The target is the molybdopterin synthase subunit MoaD from Gammaproteobacteria.

Target sequence: MKILFFARLKEQLGKEWVEIPDEDCPADVGALRQKLQLVVNAELAESLEDPNVFCAVNQKVVGEKHRLASSDEVAFFPPMTGG

Starting minibinder sequence: SEEELERVKEEVRRILRDFGLSDREIDEIIAEGEEALRELIEEDEEQYARNEPVVFLFYALPALRENAEKYGISPEKLERLKTAFYDLIDRVLQ

Predicted starting complex, target first:
């Protein structure tokens, strides 16, 4: 499973994406967000706690209960500053 | 903002035109992105209304993927379009 980060989240990560082994694929986006907080650096982990950081799965914006498959591409975005 | 969303729509038109889509095909993609955005705002206005340009971009891209054969878009061209849209998303979020 490939997880992409955009803008300041990408800068906090230091690269464009991370990969989670297929056998460790979380059940839904909420579980993924929690799992990522344990494996990324503290700065990015804190950013991922912000509920306004939103998620897309396979180029579609989704909510926290969206179920995941190991083949999915997931992306996280910081909230916009309002325009 | 409404102005930022319109600027993003203009950028999408330019990108799609550069990749050879007709004005009609571009209008269809824009319309699908707008409809998806409207539906998401109805579900959760607080989350999606603040991020309109990014949400719009994310739903214009699936419309391209789902209609790639209809528009004559090769898988290689679709990947280049995905990269161009991701670069635009990064600029919008800056």

All structures and binding outcomes here are computed predictions, with no experimental measurement behind them.

## Variant 1: R65M

Problem. Binder R65 hydrogen-bonds to target Q59 and the backbone of N58. What does R65M do to predicted binding?

Solution. Predicted binding is essentially unchanged, and the starting design is kept. Methionine loses the hydrogen bonds and only grazes Q59, which suggests that these bonds are dispensable.

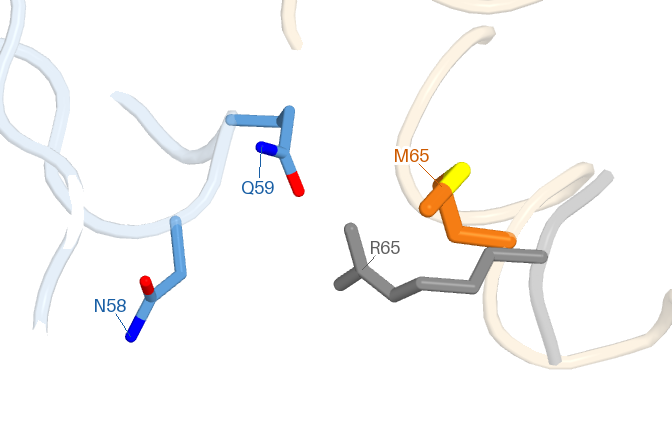
R65M beside target N58 and Q59, with the old side chain in gray, the new one in orange and target residues in blue. Only one of the repeated predictions is pictured each time, with dashes for its possible hydrogen bonds; some don't hold up in repeat predictions, and the text doesn't count them.

## Variant 2: V55Q

Problem. V55, in the binder's fourth helix, just brushes target V61. How does V55Q fare?

Solution. It brings neither a predicted gain nor a loss and is set aside. The longer glutamine rests against target V61, but binder F58 and Y59 lose their contacts with that residue, so the changes may cancel.

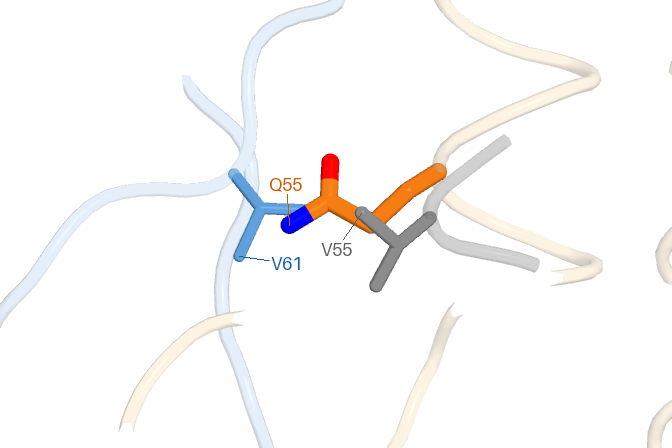
V55Q beside target V61.

## Variant 3: E4A

Problem. E4, in the binder's first helix, makes glancing contact with target M80. What follows from E4A?

Solution. The variant is about as good a predicted binder as the starting design, which stays. Alanine makes no lasting contact with the target, and the glutamate probably contributes little.

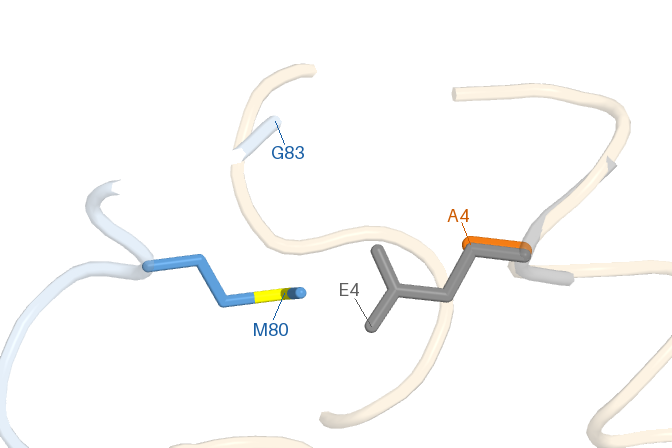
E4A near target M80 and G83.

## Variant 4: Y86T/I89A

Problem. In the binder's fifth helix, Y86 and I89 both lie against target F6, and Y86 hydrogen-bonds to target Q59 and E73. What is expected of Y86T/I89A?

Solution. The pair is predicted to weaken binding and is dropped. The model cannot place this binder reliably, so its contacts are unknown. Shrinking both side chains plausibly uncovers the hydrophobic F6, though their separate effects cannot be told apart.

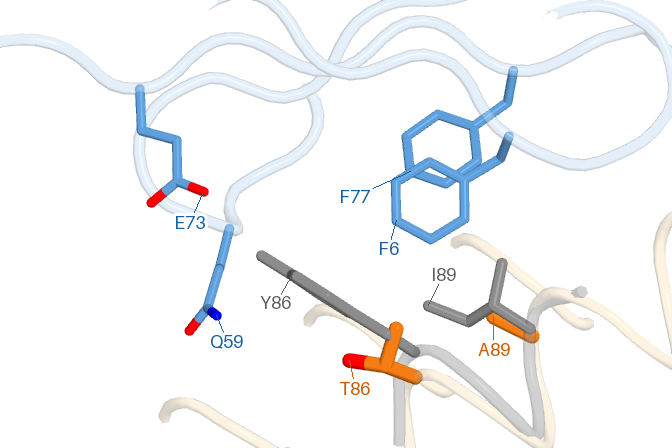
Y86T/I89A with target F6, Q59, E73 and F77.

## Variant 5: F58D/R65V

Problem. Binder F58 sits against target A56, Q59, V61 and F77, while R65 hydrogen-bonds to target N58 and Q59. How does F58D/R65V compare with the starting design?

Solution. It is a poorer predicted binder, with no dependable bound arrangement, and is discarded. A charged aspartate is probably ill suited to this largely nonpolar patch. The tolerance of R65M points toward F58D, but valine is less comfortable in a helix than methionine and may share the blame.

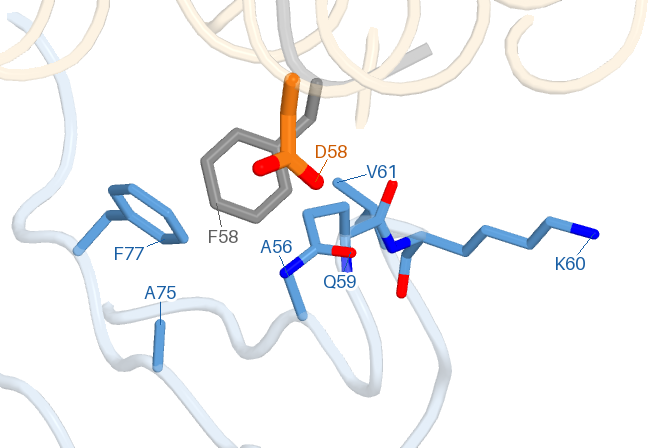
F58D with target A56, Q59, K60, V61, A75 and F77.

## Variant 6: Q47R

Problem. Q47, in the binder's third helix, has only slight contact with target F54. What does Q47R change?

Solution. Q47R is predicted to strengthen binding and gives the best design so far. Arginine lies against F54 and hydrogen-bonds to the backbone of target P51. Binder Y48 also gains contact with target F54, and binder F58 with target F6. Arginine's length likely lets it cover the ring while its polar tip reaches the loop.

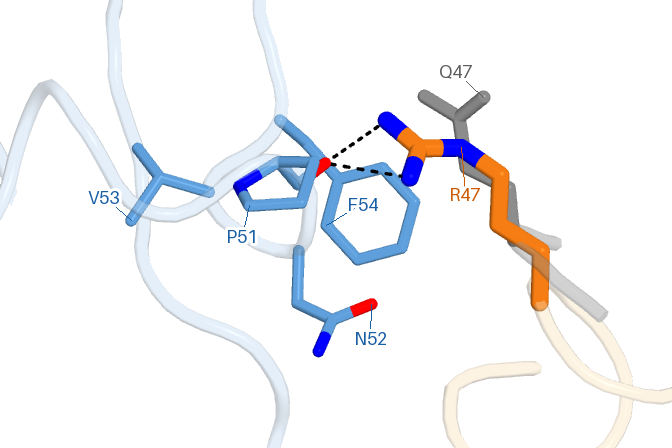
Q47R with target P51, N52, V53 and F54.

## Variant 7: Y86Q/D90Y

Problem. Binder Y86 now rests on target F6 and Q59 and hydrogen-bonds to Q59 and E73. Binder D90 forms a salt bridge with target K10 and a hydrogen bond to the backbone of A7. What happens with Y86Q/D90Y?

Solution. The result is a large predicted loss, and the Q47R design stands. No trustworthy pose emerges. Removing the ring beside F6 and the charge opposite K10 could each be costly, but this variant does not separate them.

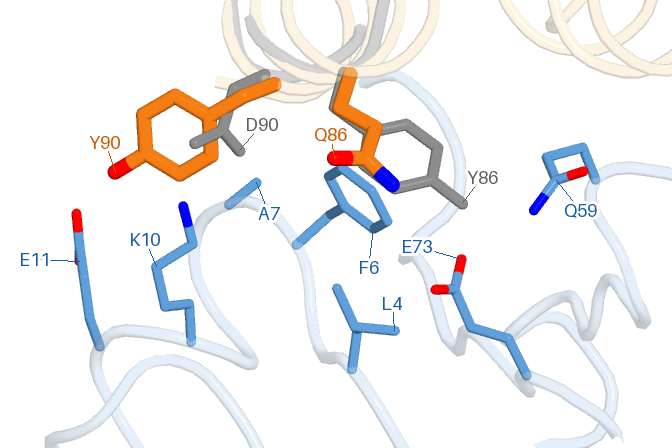
Y86Q/D90Y laid onto the earlier design's pose, with target F6, A7, K10, Q59 and E73.

## Variant 8: D18A

Problem. D18, in the binder's first helix, has no persistent contact with the target. Does D18A affect predicted binding?

Solution. Predicted binding holds level, and the mutation is not kept. Alanine is likewise out of touch with the target, which probably explains the indifference.

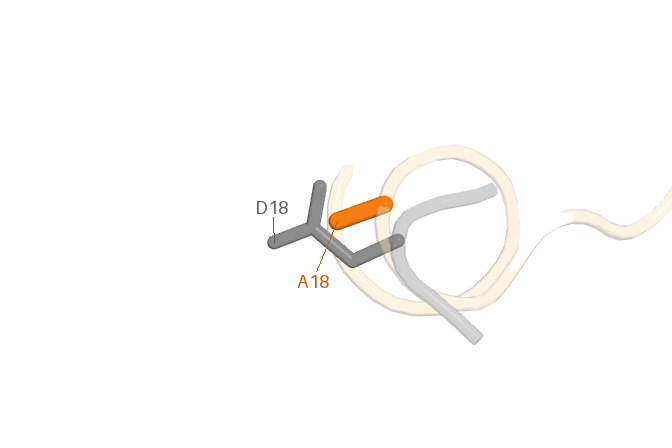
D18A, with no target residue close enough to be drawn.

## Variant 9: L61H/K82N

Problem. Binder L61 leans on target Q59, and binder K82 forms a salt bridge with target E73. What is the effect of L61H/K82N?

Solution. This is a poorer predicted binder than the best design so far, so both mutations are dropped. Histidine still touches Q59, but asparagine has no stable target contact. Binder R65 takes up a salt bridge with E73 and leans on Q59, while binder Y86 no longer packs against Q59. Losing the lysine's charge may matter, although the more polar residue at 61 could too.

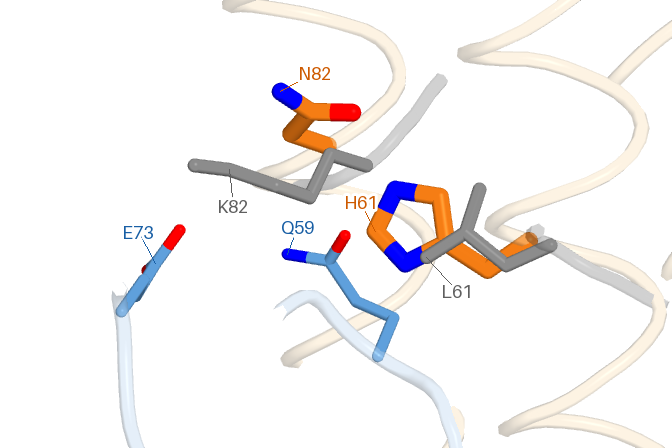
L61H/K82N with target Q59 and E73.

## Variant 10: Y86F

Problem. Binder Y86 covers target F6 and Q59 and hydrogen-bonds to Q59 and E73. How does Y86F, which removes its hydroxyl, fare?

Solution. Predicted binding scarcely moves, and tyrosine stays. Phenylalanine keeps the packing without the hydrogen bonds. The ring therefore seems to be the useful part, consistent with the predicted losses in both double mutants that remove it.

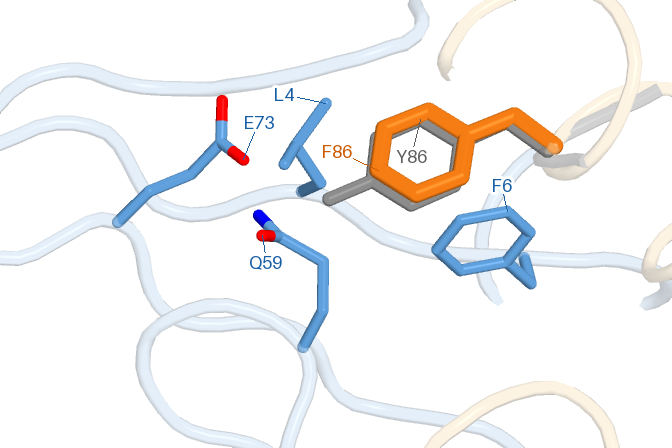
Y86F with target L4, F6, Q59 and E73.

## Variant 11: I29V/P62A

Problem. I29, in the binder's second helix, makes no regular target contact, while P62, in its fourth, lies against target Q59 and K60. What does I29V/P62A do?

Solution. The variant is a much better predicted binder and becomes the best design so far, carrying both mutations alongside Q47R. V29 stays off the target, and A62 touches the same residues as the proline. Binder Y48 picks up target V61, and F58 trades V61 for target A75, while Y86 loses packing on target Q59 and L93 on target F77.

These shifts do not obviously explain so large a predicted gain. Alanine may restore a helical backbone hydrogen bond that proline cannot donate, but neither mutation is tested alone.

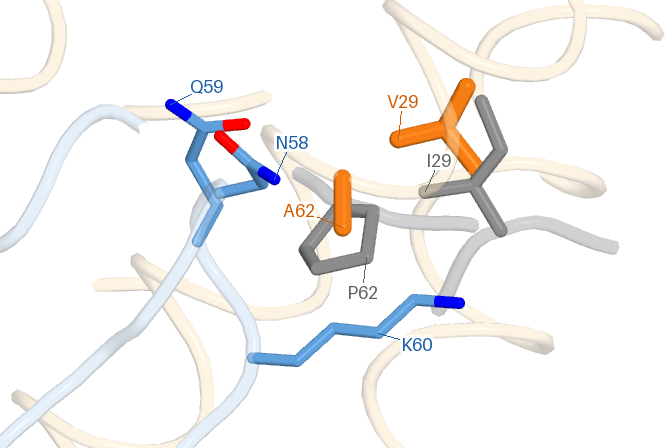
I29V/P62A, with target N58, Q59 and K60 drawn.

## Variant 12: Y59H

Problem. Binder Y59 lies along target K60 and V61 and hydrogen-bonds to the V61 backbone. What comes of Y59H?

Solution. A predicted gain makes this the best design so far. Histidine keeps the same contacts, and binder L93 regains target F77. A shorter ring side chain may fit more easily here, though the local contacts offer no clear explanation.

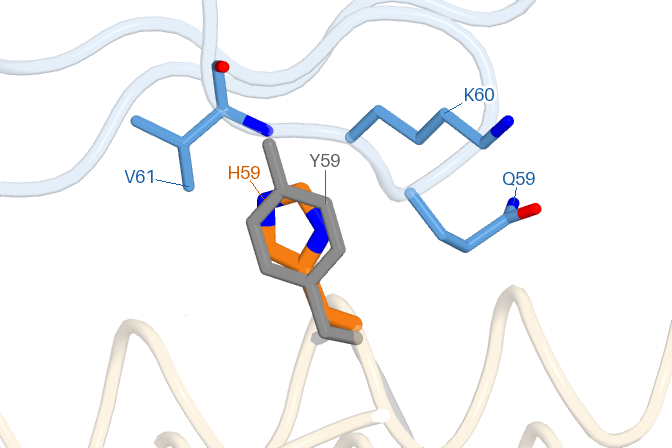
Y59H with target Q59, K60 and V61.

## Variant 13: H59F

Problem. Binder H59 packs against target K60 and V61 and hydrogen-bonds to the V61 backbone. How does H59F compare?

Solution. The two are comparable predicted binders, and histidine is retained. Phenylalanine keeps the packing but loses the hydrogen bond. Binder L40 and F58 gain target V61, and Y48 bonds to the backbone of target V62, while L93 loses target F77. These new contacts may compensate, or a ring shorter than tyrosine may be all the position needs.

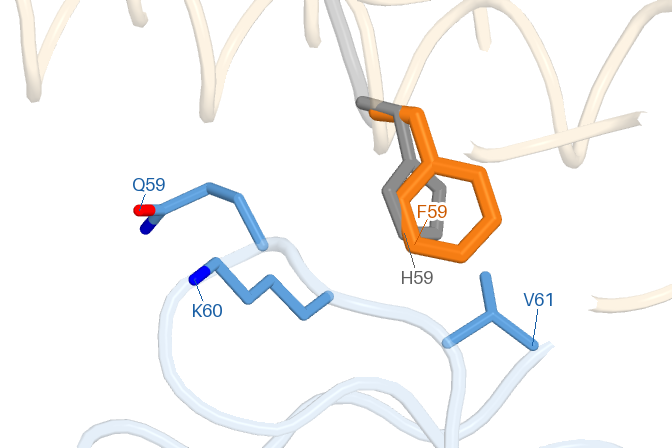
H59F with target Q59, K60 and V61.

## Variant 14: R47F

Problem. Binder R47 lies against target F54 and hydrogen-bonds to the backbone of target P51. What is predicted for R47F?

Solution. R47F is predicted to weaken binding sharply, so arginine stays. Phenylalanine still touches F54 but cannot bond to P51. Together with the earlier glutamine, this suggests that the site favors a long, flexible hydrogen-bond donor, and that a rigid ring may sit awkwardly here.

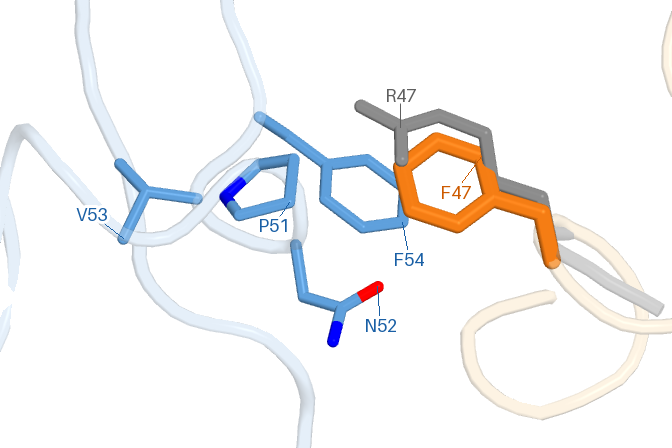
R47F with target P51, N52, V53 and F54.

## Variant 15: V92M

Problem. V92, near the binder's C-terminus, rests on target M80. What difference does V92M make?

Solution. It makes little difference to predicted binding and is not carried forward. Methionine also rests on M80, and binder F58 regains target V61. Either nonpolar side chain appears adequate.

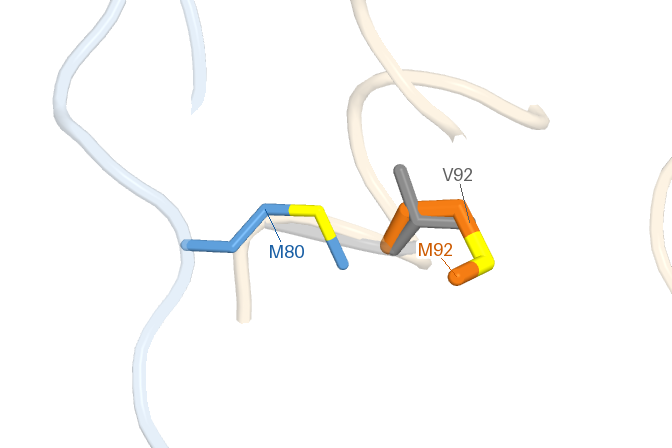
V92M beside target M80.

## Variant 16: L93R

Problem. Binder L93 nestles among target A7, F77, P78 and M80. How does L93R fare?

Solution. The variant is a far poorer predicted binder and is rejected. Arginine keeps only the contact with A7, and binder N51 loses its packing on target P79. A long, charged side chain probably cannot settle into this hydrophobic cluster.

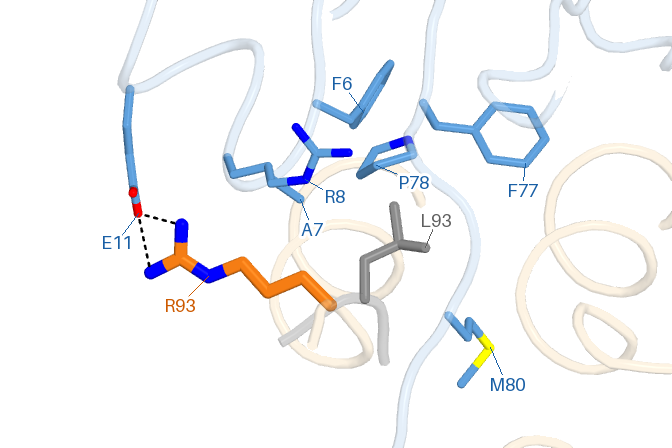
L93R with target F6, A7, R8, E11, F77, P78 and M80.

## What the predictions favor

The best design overall carries I29V/Q47R/Y59H/P62A. It is a much better predicted binder than the starting design, and its interface is modelled with confidence.

Final sequence: SEEELERVKEEVRRILRDFGLSDREIDEVIAEGEEALRELIEEDEERYARNEPVVFLFHALAALRENAEKYGISPEKLERLKTAFYDLIDRVLQ

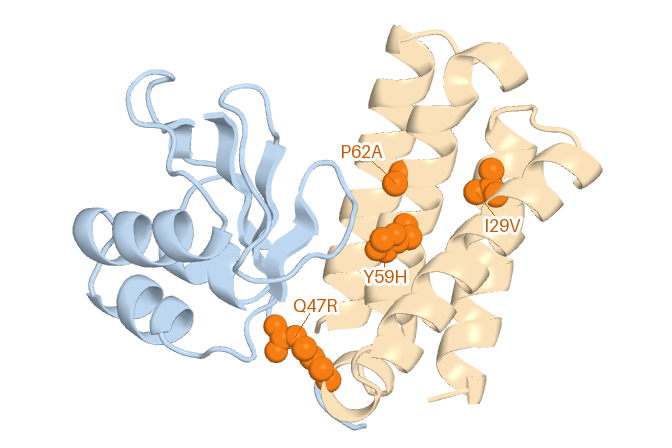
The final complex, with the target in pale blue, the binder in pale orange and the side chains that differ from the start as orange spheres.

The predictions favor nonpolar cover over target F6, A56, F77 and M80. In the binder, this comes chiefly from an aromatic ring at 58, tyrosine or phenylalanine at 86 and leucine at 93, supported by P53, V54, I89 and valine or methionine at 92. Along target Q59, K60 and V61, they favor histidine or phenylalanine at binder position 59 and alanine at 62, the latter tested only together with I29V.

Around this core, arginine is favored at binder position 47, where it spans target F54 and P51. The salt bridges from binder K82 to target E73 and from binder D90 to target K10 seem worth keeping, though neither is tested alone. The hydrogen bonds of binder R65 and Y86 each appear optional, and the mutations at 4, 18 and 55 offer no predicted gain.

The clearest things to avoid in the binder are arginine at 93 and phenylalanine at 47. The double mutants also caution against a charge at 58 and against shrinking the side chains that cover target F6.